The target was the PH domain of human SH2B adapter protein 3.

Target sequence: EALKEAVLRYSLADEASMDSGARWQRGRLALRRAPGPDGPDRVLELFDPPKSSRPKLQAACSSIQEVRWCTRLEMPDNLYTFVLKVKDRTDIIFEVGDEQQLNSWMAELSECTG

Starting antibody Fv, numbered sequentially along each chain: VH: QVQLVQSGAEVKKPGASVKVSCKASGYTFTSFLINWMRQAPGQGLEWMGWIDPNSGGTTYADKFQGRVTFTLDTSISTAYMELSRLRSDDTAVYYCARNKRIGVYIDYWGQGTLVTVSS VL: DVVMTQSPLSLPVTLGQPASISCRSSQSRDPNGNPPMIHWYLQKPGQSPQLLIYLVSNRYSGVPDRFSGSGSGTDFTLKISRVEAEDVGVYYCMQVGYDSLTFGQGTKLEIK

Modelled complex:
């Protein structure tokens, strides 16, 4: 049912977690299809722990304001990270294992932002 | 309440080195990166690089690579910038400043330290 | 290398009138395709710079709502709807690049 999913590390980007020792947690990030108010839509879900049946966070594609690679200056010690900005939520930083995984997520998620 | 207090003005001769200190207070020192900037008299701002107080990791702007060194004493919440082989065109006010990590915007600046390089 | 070009470099304004400062980036995208992250700072006479606008359009805490930021692509603008005496100083845009920070040349705002 999921269009894309992976177990990865994530961190919430509030001030308490923004130091160089960002609090990394393991989660499962999944993108799936769902009916939307204007026809088919996509929903991004974060599960923690990864095997949980209920998402910790859930965001419709239309609520994603920005998704992008973190810059080297933002994450100098973590090579393959991206930041997700969701309307009315704290920003979320994700870390994946390599450049191909990061590019794959960027490609899927970039279609969600207008 | 957040403050970055820098060391006092310095007068140096060409070829010497200078070390500027930046003492932080009012926040958790290791939670924010420290940037260094300079501003020559009548000129604009120039970024020199940054240091991560938690890891000690540094990034130097290309122009200053090989001449500048950033260090820390975390026990007294203090960052240092040392610039070597000074030239007259290094005369400037030097600033430390902290930034938020995501978006890299600088929210607090030190008061500046004038370094004058003259023969 | 990214170059940030500000205009005008000198901006005399009559008190109470609007002001507009432009900043142009030499690049619309970094090597990873990210758009420019742009911040605006004010350096009042004899003071350190202070943050006004971050991430193009967000006012920093305590900044009056007469200041606004906008822009996209390579072109960014800071506007002051009604200039006050306390607004005198040099305004800088700053771009966050992939591995460096770059300031514009500065715009000196004066009351004429």
């Amino acid at each position: 049912e999921a269009l894309k999913e992976a177990v990865l590390r994530y961190s919430l980007a509030d001030e308490a977690s923004m130091d160089s020792g960002a609090r990394w947690q393991r989660g499962r990030l999944a993108l799936r299809r769902a009916p939307g108010p204007d026809g088919p839509d996509r929903v991004l879900e974060l599960f923690d722990p990864p095997k949980s049946s209920r998402p910790k966070l859930q965001a419709a594609c239309s609520s994603i304001q920005e998704v992008r690679w973190c810059t080297r200056l933002e994450m100098p010690d973590n090579l393959y990270t991206f930041v997700l900005k969701v309307k009315d939520r704290t920003d979320i930083i994700f870390e994946v294992g390599d450049e191909q995984q990061l590019n794959s997520w960027m490609a899927e998620l970039s279609e969600c932002t207008g | 309440q957040v403050q970055l207090v820098q060391s006092g003005a310095e007068v140096k001769k060409p070829g010497a080195s200078v070390k500027v200190s930046c003492k932080a207070s009012g926040y958790t020192f290791t939670s924010f990166l420290i940037n260094w900037m300079r501003q020559a008299p009548g000129q604009g701002l120039e970024w020199m690089g940054w240091i991560d107080p938690n890891s000690g990791g540094t990034t130097y702007a290309d122009k200053f690579q090989g001449r500048v060194t950033f260090t820390l004493d975390t026990s007294i919440s203090t960052a240092y910038m040392e610039l070597s082989r000074l030239r007259s065109d290094d005369t400037a006010v030097y600033y430390c400043a902290r930034n938020k990590r995501i978006g890299v915007y600088i929210d607090y600046w030190g008061q500046g330290t004038l370094v004058t390089v003259s023969s | 290398d990214v170059v940030m070009t500000q205009s005008p470099l000198s901006l005399p304004v009559t008190l109470g009138q609007p002001a507009s400062i432009s900043c142009r980036s030499s690049q619309s995208r970094d090597p990873n395709g990210n758009p420019p992250m742009i911040h605006w700072y004010l350096q009042k006479p004899g003071q350190s710079p202070q943050l006004l606008i971050y991430l193009v359009s967000n006012r920093y805490s305590g900044v009056p709502d007469r200041f606004s930021g906008s822009g996209s692509g390579t072109d960014f603008t800071l506007k002051i709807s009604r200039v006050e005496a306390e607004d005198v100083g040099v305004y800088y845009c700053m771009q966050v690049g992939y591995d460096s920070l770059t300031f514009g040349q500065g715009t000196k705002l004066e009351i004429k």

All structures and binding outcomes described here were computed, not measured.

## Step 1

The variant with VH W50F, VL N34Y and VL L101Y, set against the starting design, was a weaker predicted binder. Originally, VH W50 and VL L101 lay against target L73, while VL N34 hydrogen-bonded to the backbone of target W69. The variant could not be placed reliably, so the cause was unclear. The starting design remained the parent, the best design so far.

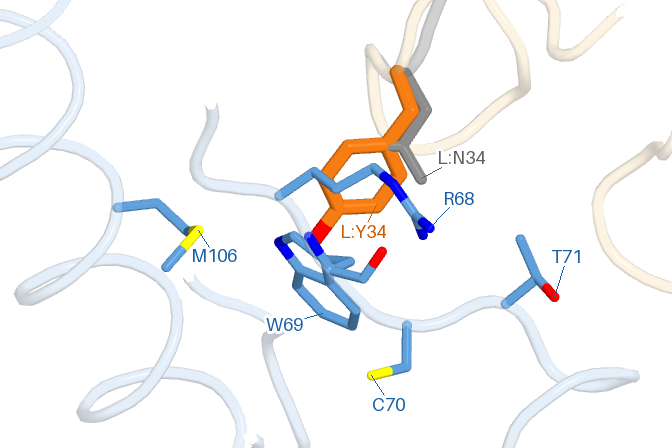
VL N34Y, overlaid on the parent's pose near target R68 and W69, with the old side chain gray, the new orange and the target blue. The close-ups each come from a single predicted structure, whose polar contacts are dashed; the text goes by what most predictions agree on, which may be fewer bonds.

## Step 2

After VH T30L, VH I102K and VL M37Q, the binder was predicted to hold the target far more loosely than the parent did. VH I102 in CDR-H3 had touched target E74 and I93. Burying a charge beside that isoleucine may have been costly, but no dependable pose emerged to show this.

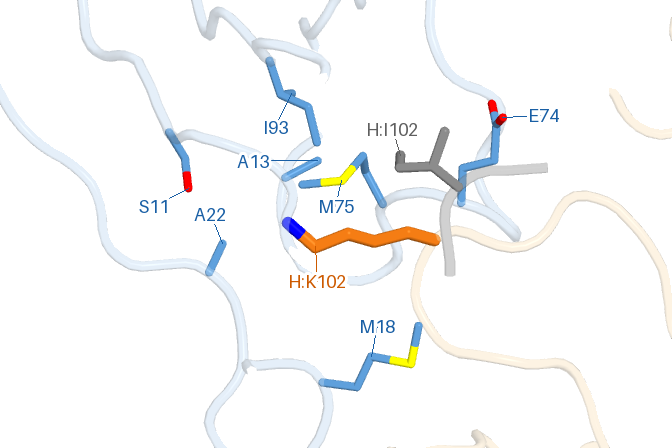
VH I102K near target A13, M18, E74 and I93.

## Step 3

Against the target, VL N34E, D99L and S100I made for a worse predicted binder. Glutamate might have complemented target R68, which VL N34 had touched, while the two CDR-L3 residues had only grazed target L73. The new pose was too uncertain to explain the loss.

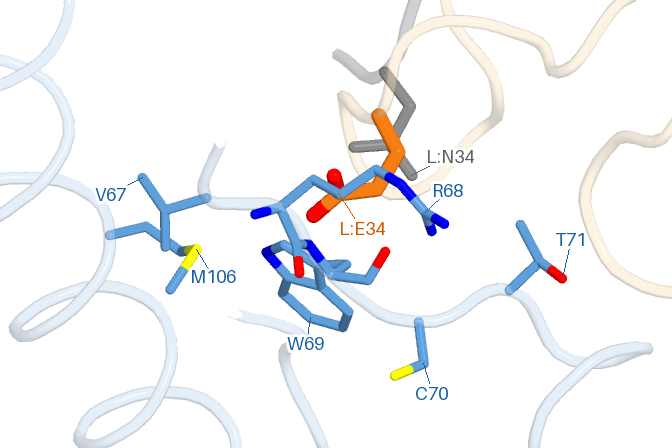
VL N34E, overlaid on the parent's pose near target R68 and W69.

## Step 4

In the model's view, VH F32L, VH R101V and VL M37L were a gain for binding. VH V101 touched target G21, where arginine had reached M18 and E74. VL L37 kept the contact with target R68. VH L32 made no lasting contact, but its CDR-H1 neighbors gained some: S31 hydrogen-bonded to the backbone of target D19, and L33 met target L73. Smaller side chains may have let the loops settle differently. This variant became the parent.

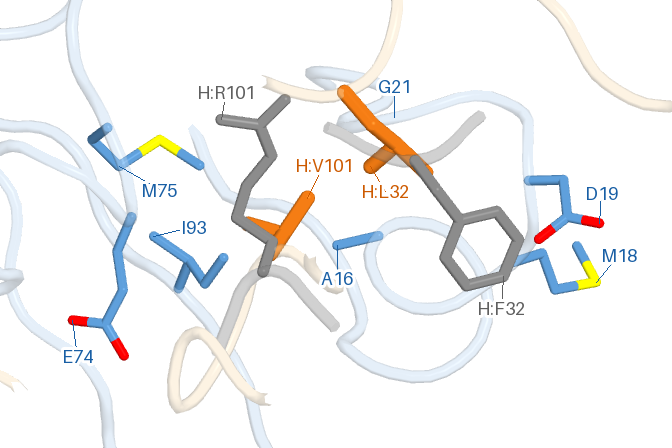
VH R101V and F32L near target M18, D19, G21 and E74.

## Step 5

With VH L32F, VH L33I and VL N34Q, predicted engagement with the target faded sharply. The mutations altered two contact residues, VH L33 on target L73 and VL N34 on target R68 and W69. Without a trustworthy pose, the loss could not be traced to any one mutation.

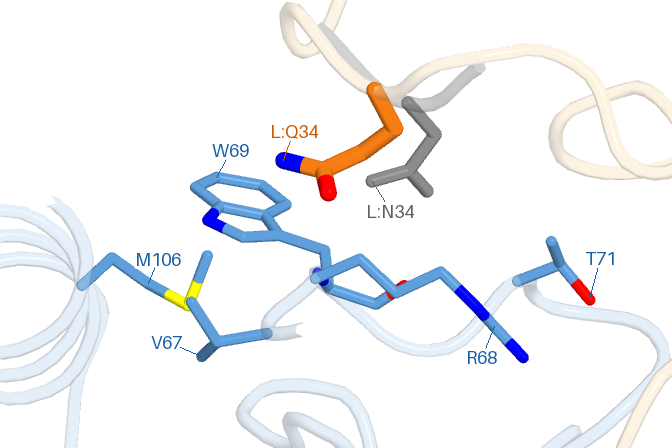
VL N34Q near target R68 and W69.

## Step 6

The sequence containing VH S31V, VH W50I and VL P35N was predicted to bind with roughly unchanged tightness. VH V31 met target A22 and R23, whereas serine had met D19 and S20. VH I50 only brushed target L73, where the broad tryptophan had covered R72, L73 and P76. New contacts, including VH T59 on target L73, may have compensated. The parent was kept.

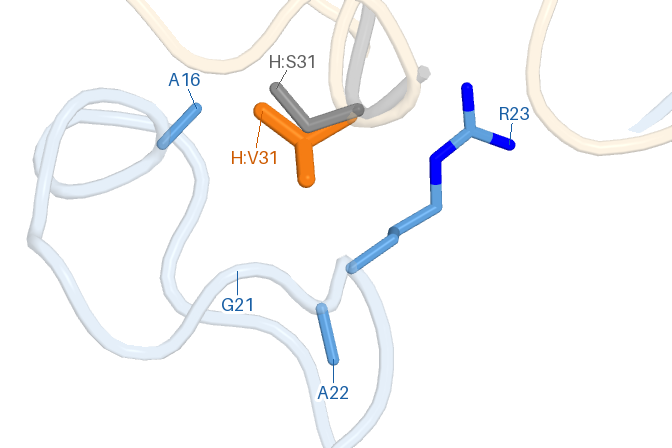
VH S31V near target A22 and R23, with the parent overlaid on the new pose.

## Step 7

The variant with VH S31N, VH D52N and VL G97T, set against the parent, was a roughly equivalent predicted binder. In CDR-H2, VH N52 replaced a like-charge pairing with target D77 by a hydrogen bond, while the other two positions kept their contacts. This seemingly favorable exchange brought no clear net gain, and the parent stayed.

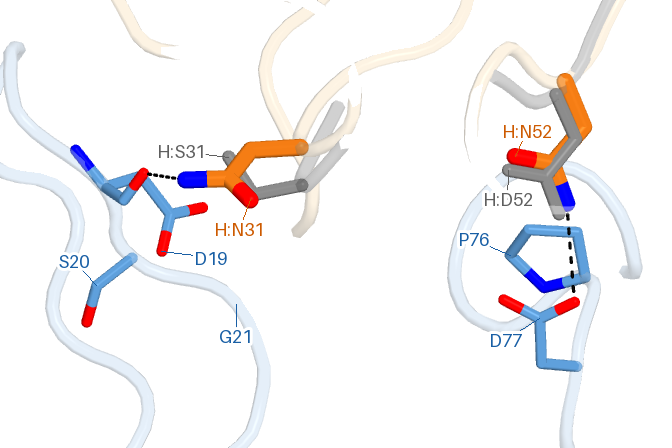
VH S31N and D52N near target D19, S20 and D77.

## Step 8

After VH G26Y, VL D99F and VL S100N, the modelled hold on the target was far looser than the parent's. VL D99 had rested against target R72, so removing its negative charge may have hurt, although no reliable pose supported that inference.

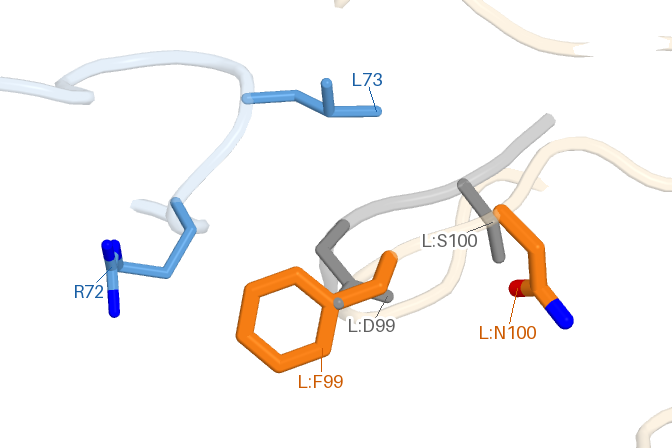
VL D99F and S100N near target R72 and L73.

## Step 9

VH V101R, VL N34Q and VL L37M made for a worse predicted binder. The restored VH R101 touched target M75 instead of G21, and VL M37 left target R68 for T71 and E74. Hydrogen bonds from VL position 34 and VH S31 to the target backbone disappeared, plausibly contributing to the loss.

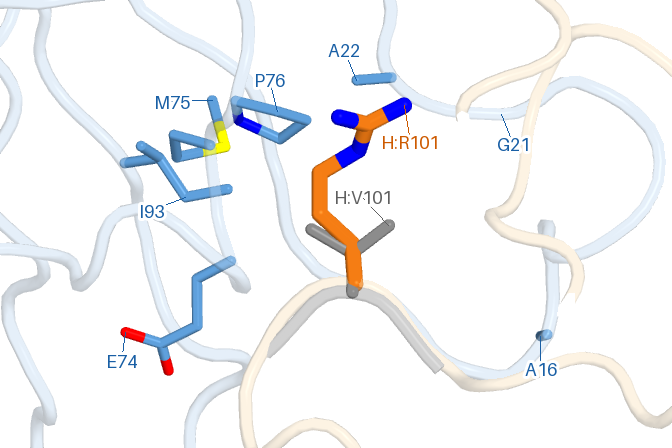
VH V101R near target G21, E74 and M75.

## Step 10

As modelled, VH D52S, VL N32Y and VL N34Q were a gain for binding. VH S52 hydrogen-bonded to target D77, removing the pairing of two acids. In CDR-L1, VL Y32 and Q34 both lay against target W69, and Q34 preserved the backbone hydrogen bond. Since neutralizing VH position 52 had brought no net gain in step 7, packing around the tryptophan may have mattered too. This variant became the parent.

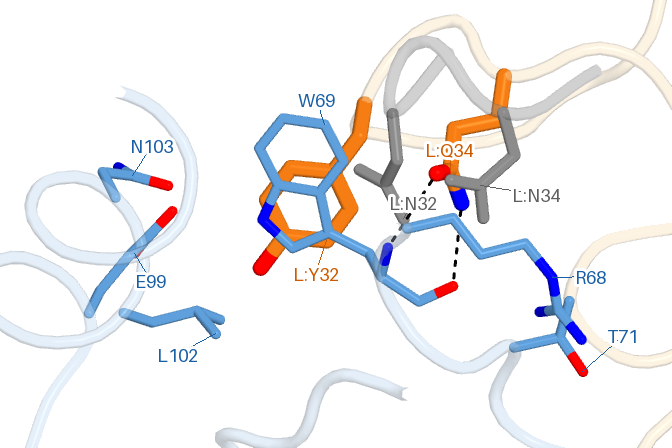
VL N34Q and N32Y near target R68 and W69.

## Step 11

With VH L32F, VH N99H and VL Y32N, computed engagement fell steeply. VH F32 reached target S20, VH H99 reached target L73, and VL N32 still touched target W69. However, VH R98 and K100 lost their salt bridges to target D19, and VH G103 lost its hydrogen bond to target E74. The bulkier histidine may have disturbed CDR-H3.

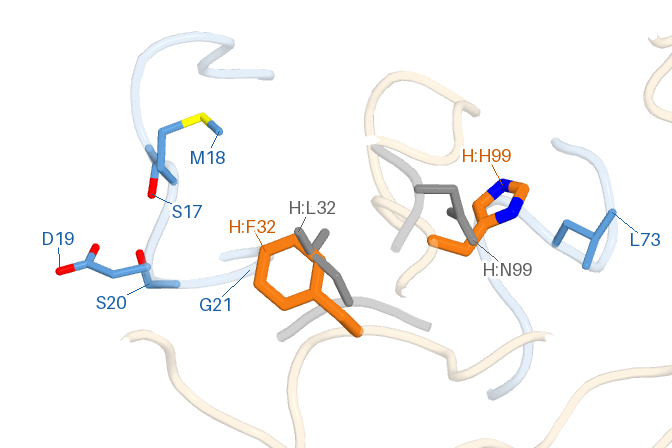
VH L32F and N99H near target D19, S20 and L73.

## Step 12

The sequence containing VH L32F, N99H and K100R was predicted to bind far more loosely. VH F32 and R100 touched target M18, and VH H99 again met target L73, but both salt bridges to target D19 vanished. Histidine was again a suspect, although it was never tested alone.

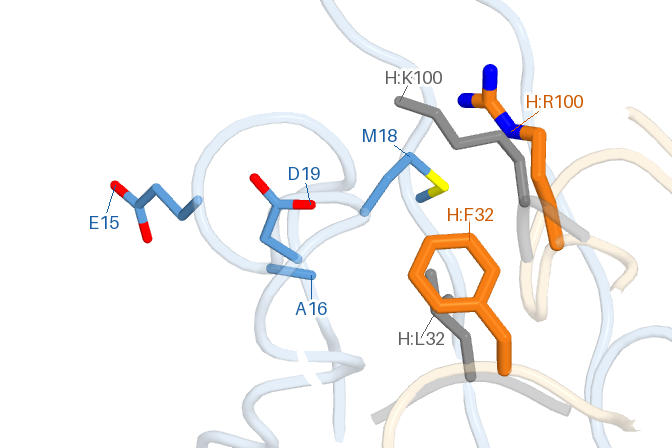
VH K100R and L32F near target E15, M18 and D19.

## Step 13

The VH L32F, L33I and D107V variant, set against the parent, was a stronger predicted binder. VH F32 covered target E15, M18 and D19 in a helix that leucine had only skimmed, and VH I33 retained target L73 and P76. VH D107V removed a negative charge near target D19, which exchanged its salt bridges for hydrogen bonds with VH T28. Relieving that repulsion may have helped accommodate phenylalanine, previously part of three large losses. This variant became the parent.

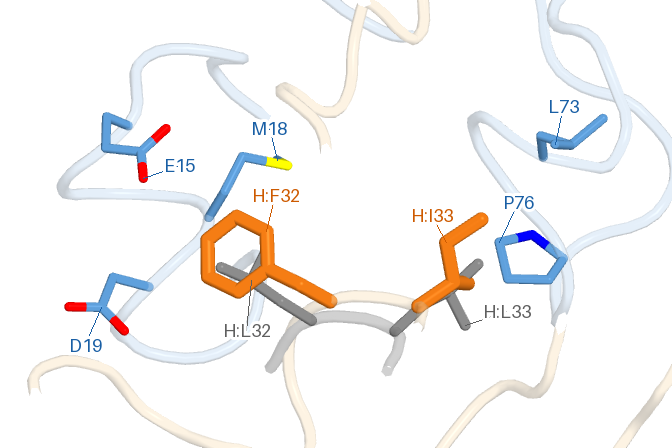
VH L32F and L33I near target E15, M18, D19, L73 and P76.

## Step 14

After VH V101R, VH Y105E and VL Y60F, the binder was expected to hold the target more loosely than the parent did. VH R101 gained a hydrogen bond to the backbone of target E74 but gave up valine's contact with target M18, and VH T28 rearranged its bonds to target D19. Lost nonpolar packing may have mattered, though the other mutations, neither in steady contact, could have acted indirectly.

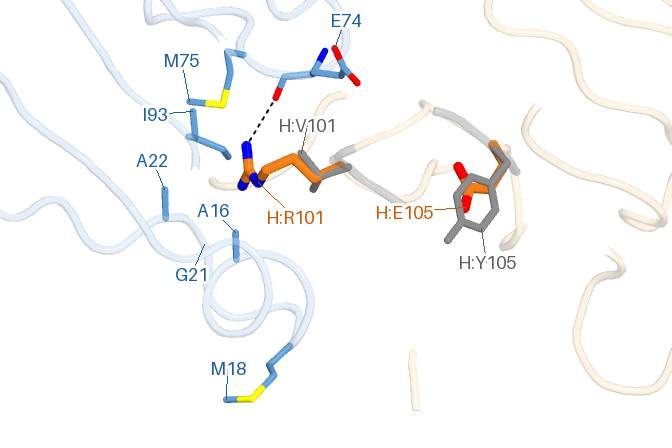
VH V101R and Y105E near target A16, M18 and E74.

## Step 15

VH S52T, VH G103Y and VL L37K made for a worse predicted binder. VH T52 kept the hydrogen bond to target D77, and VH Y103 added one to target D91. VL K37, however, put a positive charge beside target R68, where leucine had packed. That repulsion, with lost bonds between VH T28 and target D19, may have outweighed the additions.

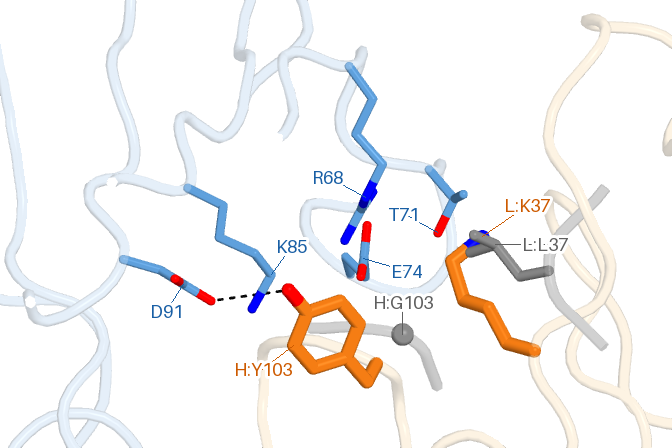
VH G103Y and VL L37K near target R68, E74 and D91.

## The resulting design

The best design came from step 13 and was predicted to bind far better than the start, with a confidently modelled interface. It carried VH L33I, D52S, R101V and D107V, with VL N32Y, N34Q and M37L.

Final sequence: VH: QVQLVQSGAEVKKPGASVKVSCKASGYTFTSFIINWMRQAPGQGLEWMGWISPNSGGTTYADKFQGRVTFTLDTSISTAYMELSRLRSDDTAVYYCARNKVIGVYIVYWGQGTLVTVSS VL: DVVMTQSPLSLPVTLGQPASISCRSSQSRDPYGQPPLIHWYLQKPGQSPQLLIYLVSNRYSGVPDRFSGSGSGTDFTLKISRVEAEDVGVYYCMQVGYDSLTFGQGTKLEIK

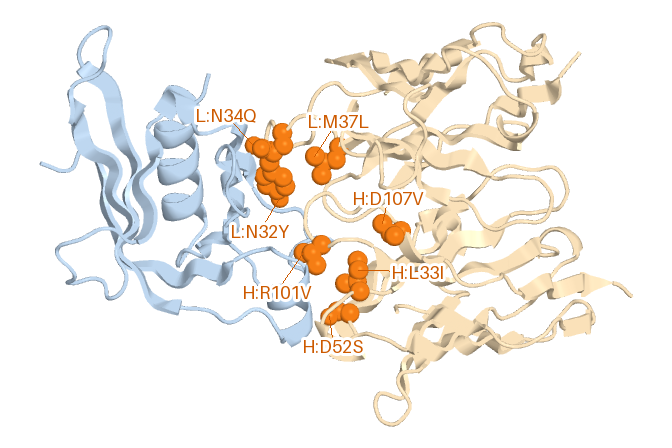
The whole complex, with the target pale blue, the binder pale orange and side chains that differ from the start as orange spheres.

The predictions favored a nonpolar center: VH I33, W50 and V104 and VL L101 around target L73, VH F32 and V101 against target M18, and VH I102 on target A13, V83 and I93. Nearby, they favored VL Y32, Q34 and L37 along target R68 and W69, with aromatic VL Y98 on target T71 and R72. Target acids were matched by neutral hydrogen-bonding residues (VH T28 for D19; VH S52, N54 and S55 for D77) or by positive charges (VH R98 and K100 for E15).

The predictions disfavored variants with positive charge at VH 101, VH 102 or VL 37, histidine at VH 99, or hydrophobic replacements for VL D99, although no mutation was tested alone. Context mattered: every mutation from the large loss in step 5 appeared in the best design, where VL Y32 was present and the acids at VH 52 and 107 were gone.